# A helical minibinder against a Peniophora stress-response A/B barrel protein

The starting design is an 84-residue minibinder whose three helices meet a helix and neighbouring strands of its target, a stress-response A/B barrel domain-containing protein from an unclassified Peniophora. All structures and binding outcomes here are predictions drawn from a modelled interface, and none is measured.

Target sequence: MPAVTRICAWKYKDCVSVAQRRDMLDRLMKVYTELRDLINYGPNGGKDVSGLGQTHGYDIAYIVEYKSKETTAEFNASPVHLEYAAILTPLLDGMFVYDFVKDEY

Starting binder sequence: SNRRRRELRQEARLLTRQLKAQKKMLEQMVAKAEAAGNPAQAGDIAALKESIRMIQEALDEFRRDGLSPSGMGALRTLSAILQS

The two are predicted to dock like this:
């Protein structure tokens, strides 16, 4: 069963403070630490350093690899993840998620 | 076409079931956190309650608008975010 790579990015509402953004990053890392048995690596991410003006307002991007399509579904359905997602969701103006299997175009 | 409409109905039923299940789980998390009485959790409880409200609003919008773009959009958008 092939591994699944996820690209994820989001943008915060204008009212979301620097402190809230840092807290959400810390929570993201805790979720992936707790669910690490489902993960091959990551999250590996950061803020834009390109300076090209092509971020479309998105504040953060990361990449992660799940062990399979089935473990991706297990990650998504996990109560630890749902709680995190429910705390994050009200803070967002946009979310990008793209899951793929390497070399499957 | 009739095939496209049947496919939309099947998707809507799936997304509605998922959102209702997620809402129920979040309500249980809120109840547990409120029973614990920890003041440090007040902000998290408020955020969970807002997500519960957003789920109910999406379900209500679908009930009003049905299989239209706006009704399906309400279900799709929130379901995708909560699964990310």
């Amino acid at each position: 069963m092939p591994a699944v790579t996820r690209i994820c990015a989001w943008k915060y509402k204008d009212c979301v403070s620097v402190a809230q953004r840092r807290d959400m990053l810390d929570r993201l890392m805790k979720v992936y630490t707790e669910l690490r048995d489902l993960i091959n690596y990551g999250p590996n991410g950061g803020k834009d350093v390109s300076g090209l003006g092509q971020t479309h307002g998105y504040d953060i991007a990361y990449i992660v690899e799940y062990k399979s399509k089935e473990t991706t579904a297990e990650f998504n359905a996990s109560p630890v993840h749902l709680e995190y997602a429910a705390i994050l969701t009200p803070l967002l103006d946009g979310m990008f998620v793209y899951d793929f299997v390497k070399d499957e175009y | 076409s009739n095939r496209r409409r049947r496919e939309l109905r099947q998707e809507a039923r799936l997304l509605t079931r998922q959102l209702k299940a997620q809402k129920k789980m979040l309500e249980q998390m809120v109840a547990k956190a409120e029973a614990a009485g920890n003041p440090a959790q007040a902000g998290d409880i408020a955020a969970l309650k807002e997500s519960i409200r957003m789920i109910q609003e999406a379900l209500d919008e679908f009930r009003r608008d049905g299989l239209s773009p706006s009704g399906m959009g309400a279900l799709r958008t929130l379901s995708a975010i909560l699964q990310s």

On binder helix 1, Gln22, Met25, Leu26 and Met29 cover target Pro79, Leu82, Glu83 and Ala86. Helix 2 continues along the same target helix, with Ala47 and Leu48 against target Ile87, and Glu50 and Met54 against target Pro90. Binder Asp44 forms a salt bridge with target Arg27, and binder Ser51 hydrogen-bonds to the backbone of target Ala86.

Near the binder's C-terminus, Ile81 rests against target Thr89 and Met95, while the backbones of Gln83 and Ser84 hydrogen-bond to target Asn76 and His81, respectively. Below, residues belong to the binder unless identified as the target's.

## Glutamine in place of Glu27

Glutamine in place of Glu27 leaves predicted binding about the same. Neither side chain keeps a contact with the target from this helix 1 position, so the charge appears to matter little. The starting design remains the parent sequence, on which the next variant is built.

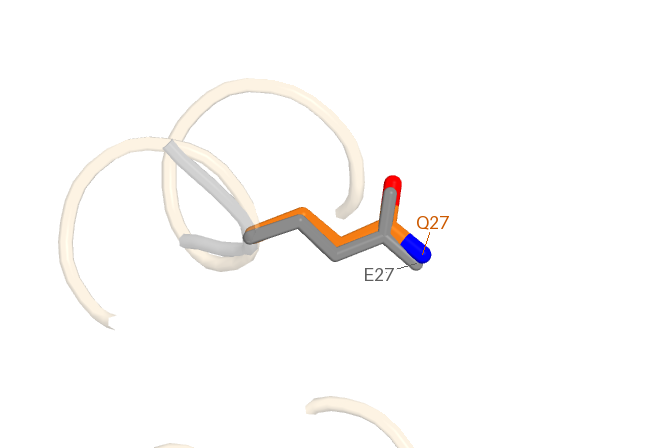
Glutamine in place of Glu27, with no target residue near enough to draw; close-ups show the old side chain in gray, the new in orange and target residues in blue. Throughout, dashed lines are the polar contacts of just the one model drawn; the discussion ignores those that don't recur across predictions.

## Alanine in place of Ser84

With alanine in place of Ser84, the modelled interaction is essentially unchanged. The terminal residue still touches target Met95 and bonds to target His81 through its backbone, which requires no hydroxyl. Gln83 gains a backbone hydrogen bond to the same histidine without evident benefit, and serine stays.

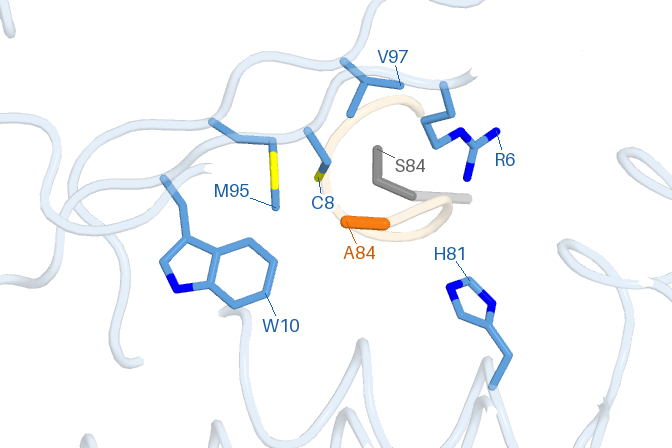
Alanine in place of Ser84, with target Arg6, Cys8, Trp10, His81, Met95 and Val97.

## Aspartate in place of Leu26

Aspartate in place of Leu26 is predicted to weaken binding greatly. The leucine on helix 1 lies against target Leu82 and Ala86, whereas the variant cannot be placed reliably on the target. A likely reason is the cost of stripping water from a carboxylate beside nonpolar side chains. Leucine is retained.

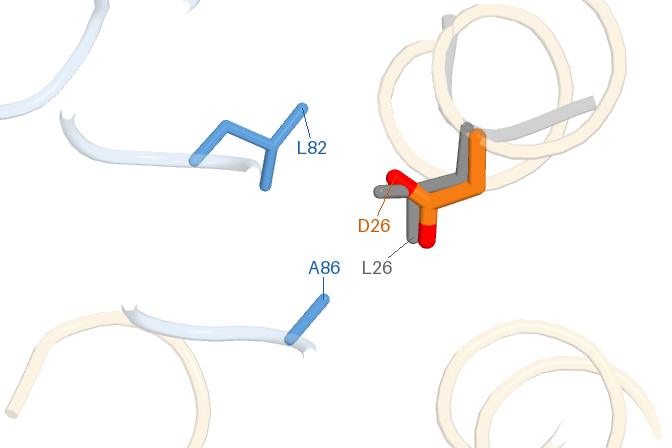
Aspartate in place of Leu26, overlaid on the earlier design's pose beside target Leu82 and Ala86.

## Asparagine in place of Gln22 and arginine in place of Gln41

Together, asparagine in place of Gln22 and arginine in place of Gln41 are predicted to strengthen binding. The shorter amide at position 22 preserves the contact with target Leu82. On helix 2, where Gln41 has no lasting partner, Arg41 forms a salt bridge with target Glu83.

The new charge pair is a plausible source of the gain, although this variant cannot separate the mutations. Both enter the parent sequence.

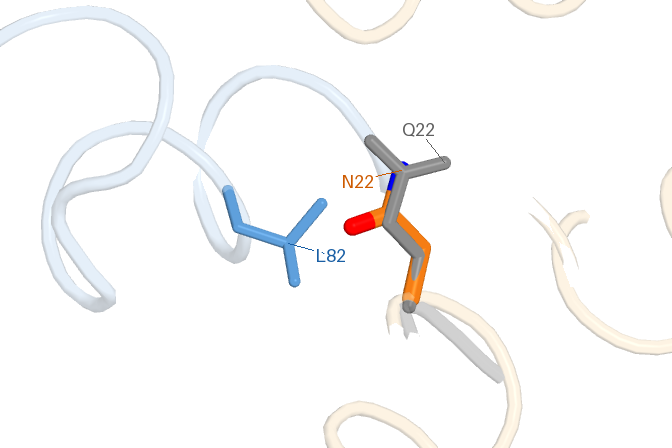
Asparagine in place of Gln22, beside target Leu82.

## Serine in place of Asp44 and phenylalanine in place of Ile81

Combining serine in place of Asp44 with phenylalanine in place of Ile81 has little net effect on predicted binding. Ser44 gives up the salt bridge to target Arg27 and only grazes target Ile87, with which Leu48 also loses contact. Phe81 keeps the isoleucine's partners and extends to target Leu92 and Gly94, while the neighbouring hydrogen bonds rearrange. Losses on helix 2 may cancel gains on helix 3, and the pair is not adopted.

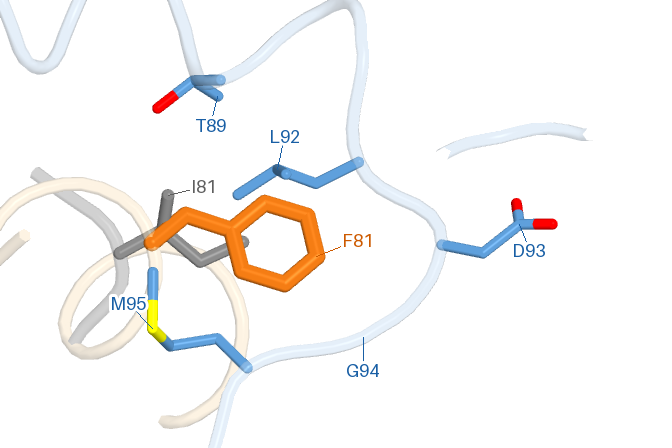
Phenylalanine in place of Ile81, with target Thr89, Leu92, Asp93, Gly94 and Met95.

## Alanine in place of both Arg63 and Ser84

Alanine in place of both Arg63 and Ser84 is predicted neither to stabilize nor to destabilize the complex. Position 63 on helix 2 has no persistent target contact with either side chain. Ala84 reproduces the serine's backbone bond to target His81 and its contacts with target Met95 and Val97. The parent sequence stands.

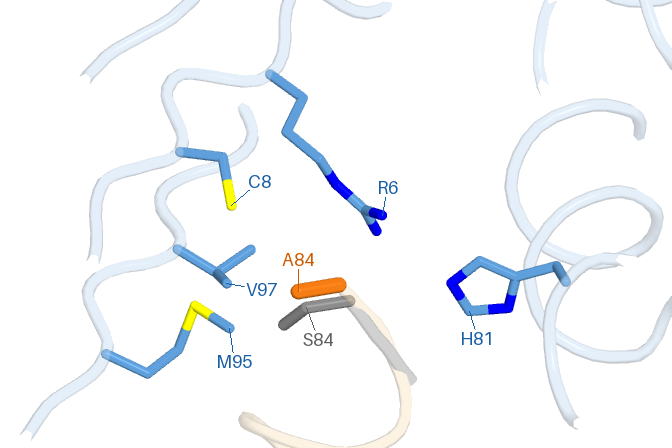
Alanine in place of Ser84, near target Arg6, Cys8, His81, Met95 and Val97.

## Tyrosine in place of Asp44 and histidine in place of Leu48

With tyrosine in place of Asp44 and histidine in place of Leu48, the modelled interaction gets much weaker. Tyr44 hydrogen-bonds to target Glu83, but the salt bridge to target Arg27 and the contact with target Ile87 disappear. Where Leu48 spans target Glu83, Ala86 and Ile87, His48 reaches only the alanine. Binder Leu82 also loses target Ala85.

Breaking a charge pair and putting a polar ring into a nonpolar contact could both contribute. Neither mutation is kept.

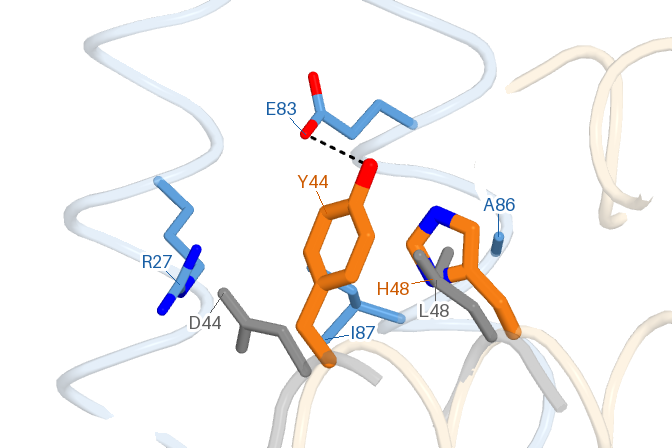
Tyrosine in place of Asp44 and histidine in place of Leu48, with target Arg27, Glu83, Ala86 and Ile87.

## Alanine in place of Ser84, with Arg63 retained

Made alone in the current parent sequence, alanine in place of Ser84 again makes no appreciable difference to predicted binding. The backbone bond to target His81 and the contact with target Met95 persist, though contact with target Val97 lapses. The mutation is set aside.

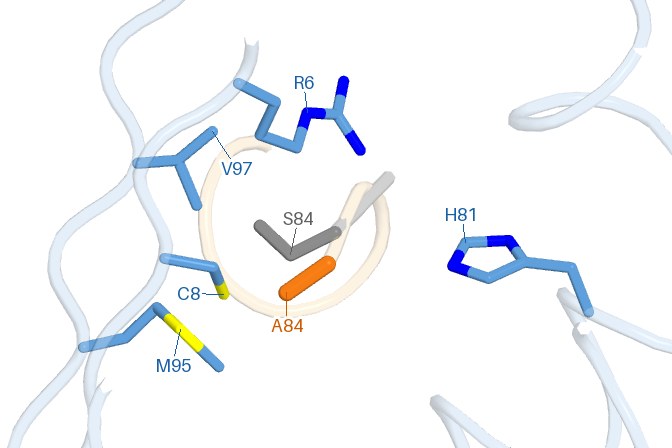
Alanine in place of Ser84, shown among target Arg6, Cys8, His81, Met95 and Val97.

## Valine in place of Leu82

Valine in place of the binder's Leu82 leaves the modelled complex about as stable as before. Leucine sits against target Ala85 and Ala86, whereas the shorter valine merely brushes that helix, and Gln83 and Ser84 shed some contacts too. The contacts do not explain why these losses cost so little. Leucine stays.

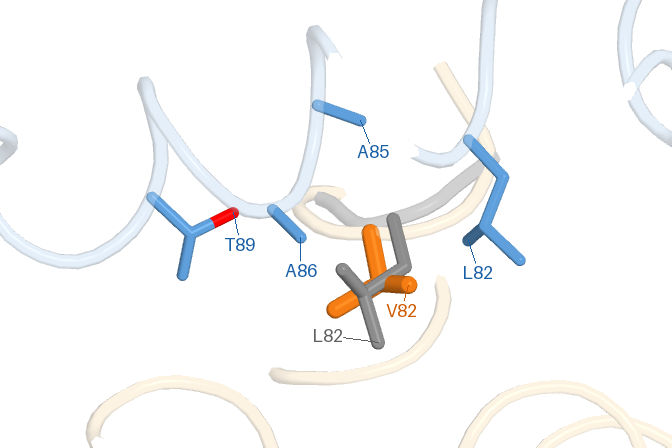
Valine in place of binder Leu82, with target Leu82, Ala85, Ala86 and Thr89.

## Phenylalanine in place of Ile81

On its own, phenylalanine in place of Ile81 is predicted to stabilize the complex. The ring retains target Thr89 and Met95 and adds target Leu92 and Gly94, apparently filling more of the surface where the target helix leads into a strand. Ala80 now meets target Met95, and Gln83 gains hydrogen bonds to target Arg6 and His81. In exchange, Gln83 leaves target Asn76 and Ser84 loses its bond to target His81.

Phe81 joins the parent sequence. Its effect here suggests that serine in place of Asp44 offset the benefit in the earlier pairing.

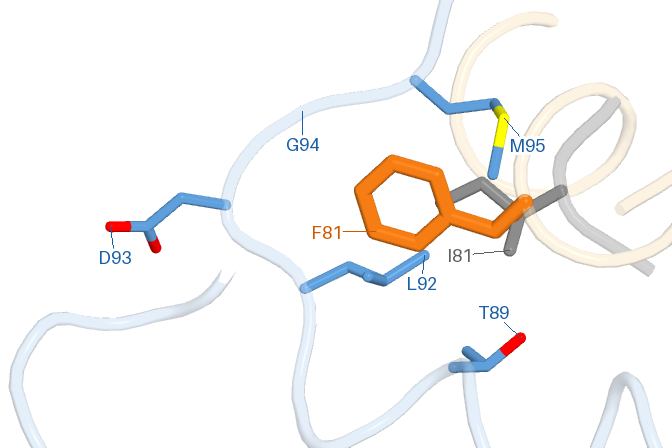
Phenylalanine in place of Ile81, beside target Thr89 and Leu92 through Met95.

## Tyrosine in place of Ala47

Tyrosine in place of Ala47 produces no clear change in predicted binding. Alanine touches only target Ile87, while tyrosine also reaches target Pro90 and Leu91 and hydrogen-bonds to target Gln20. Ala80 meanwhile loses target Met95. The wider reach from helix 2 brings no net advantage, for reasons the contacts leave unclear, and alanine remains.

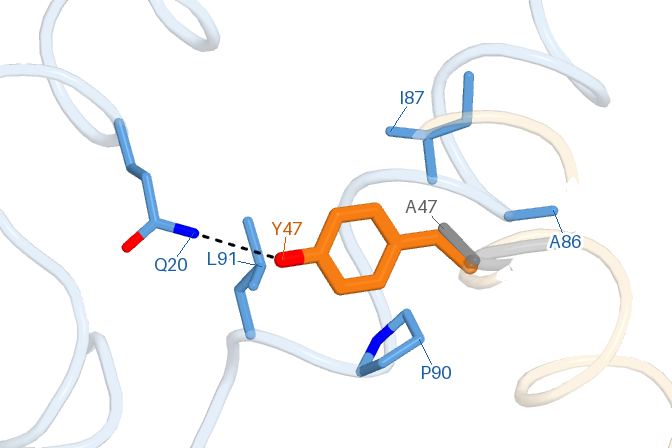
Tyrosine in place of Ala47, with target Gln20, Ala86, Ile87, Pro90 and Leu91.

## Tyrosine in place of Leu26

Tyrosine in place of Leu26 is predicted to destabilize the complex severely. It still meets target Leu82 and Ala86, and even hydrogen-bonds to that leucine's backbone. However, Asn22 and Met29 lose target Leu82, and Met25 loses target Pro79. The bulky ring probably displaces helix 1, a cost that new contacts near the binder's C-terminus do not repay. The parent sequence keeps leucine.

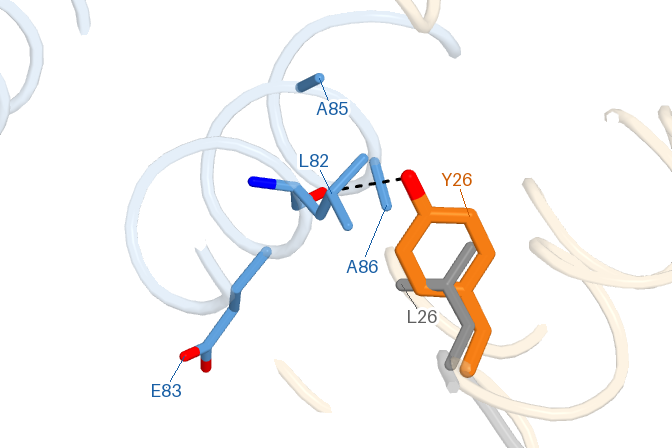
Tyrosine in place of Leu26, with target Leu82, Glu83, Ala85 and Ala86.

## Tyrosine in place of Leu78

With tyrosine in place of Leu78, the modelled interaction gets weaker. Leucine has only a glancing contact with target Thr89, and tyrosine holds none. Further along helix 3, Ala80 loses target Met95 and Gln83 loses a hydrogen bond to target Arg6, suggesting an indirect effect on how the helix end sits. The mutation is dropped.

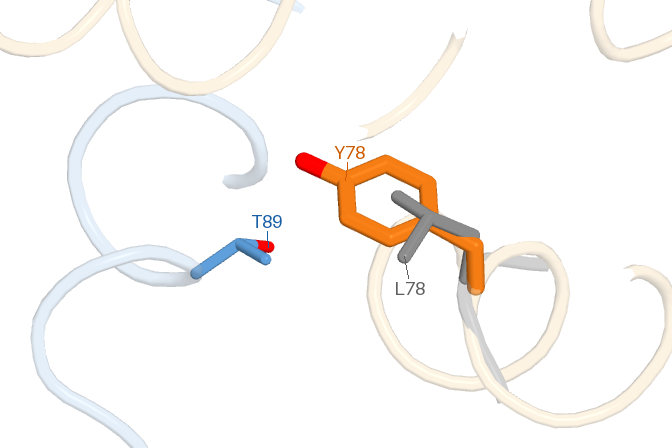
Tyrosine in place of Leu78, near target Thr89.

## Glutamine in place of Asn22 and alanine in place of Ser84

Glutamine in place of Asn22, together with alanine in place of Ser84, leaves predicted binding level. Either amide contacts target Leu82. Ala84 keeps the serine's present contact with target Trp10 and backbone bond to target Tyr62, but loses target Met95.

That Gln22 can return without evident cost points to Arg41 as the likelier source of the earlier paired gain. The parent sequence is unchanged.

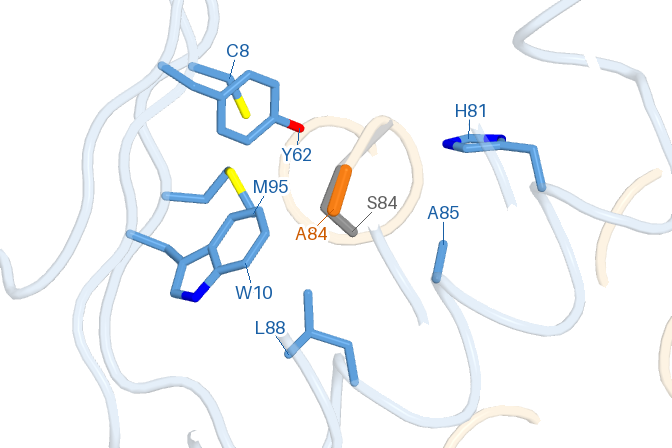
Alanine in place of Ser84, with target residues including Trp10, Tyr62, His81 and Met95.

## Threonine in place of Leu26

With threonine in place of Leu26, the modelled interaction holds roughly steady. Threonine only skims target Leu82 and Ala86, which leucine covers, and Leu48 loses target Glu83. This tolerance suggests that the aspartate and tyrosine penalties arise more from charge and bulk than from the absence of leucine. Threonine is not carried forward.

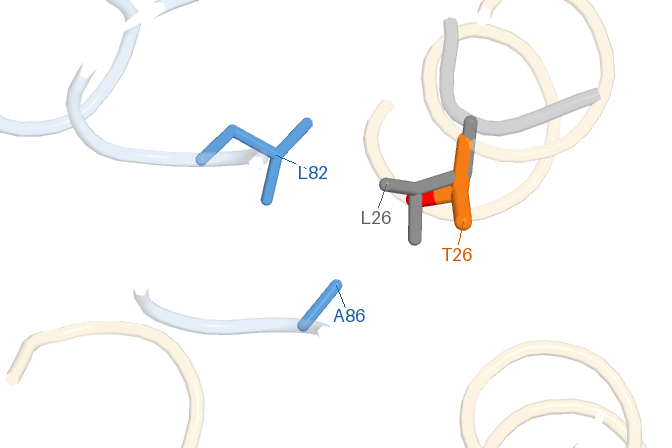
Threonine in place of Leu26, beside target Leu82 and Ala86.

## Methionine in place of Leu78

Methionine in place of Leu78 is predicted to be about neutral for binding. Both side chains make only marginal contact with target Thr89. Phe81 gains a backbone hydrogen bond to that threonine, while Ala80 loses target Met95. A flexible chain may fit here more easily than tyrosine's rigid ring, but leucine is kept.

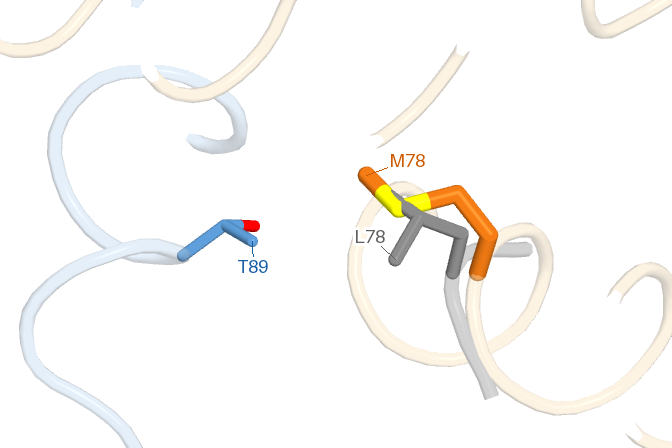
Methionine in place of Leu78, near target Thr89.

## The final design and what the target favors

The best design overall carries asparagine in place of Gln22, arginine in place of Gln41 and phenylalanine in place of Ile81. It is predicted to bind more strongly than the starting design, and its interface is modelled with confidence.

Final binder sequence: SNRRRRELRQEARLLTRQLKANKKMLEQMVAKAEAAGNPARAGDIAALKESIRMIQEALDEFRRDGLSPSGMGALRTLSAFLQS

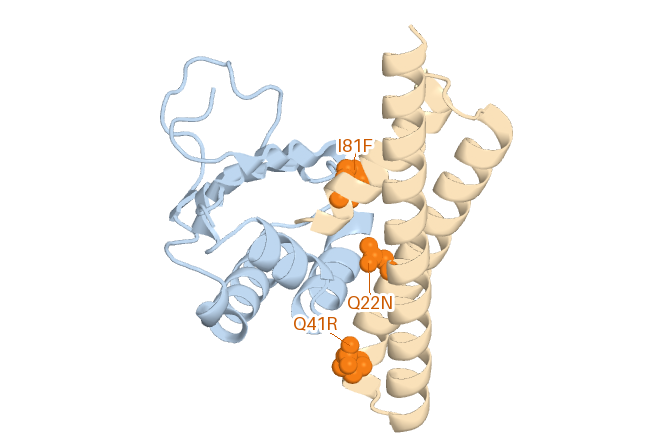
The final complex, with the target in pale blue, the binder in pale orange and side chains that differ from the start as orange spheres.

The predictions favor a largely nonpolar face along the target helix from Pro79 to Pro90, supplied by binder Met25, Leu26, Met29, Leu48 and Met54. Around it they favor complementary charges, with Asp44 opposite target Arg27 and, probably, Arg41 opposite target Glu83. At position 81 they prefer phenylalanine to isoleucine, its ring spanning target Thr89, Leu92, Gly94 and Met95.

Position 26 fares best in the models with an uncharged side chain of modest size, and position 78 with leucine or methionine. Positions 22, 27, 47, 63, 82 and 84 appear tolerant of the alternatives tried. The predictions argue against aspartate or tyrosine at 26, tyrosine at 78, and tyrosine at 44 combined with histidine at 48. They do not reward a new hydrogen bond that comes at the expense of the surrounding fit.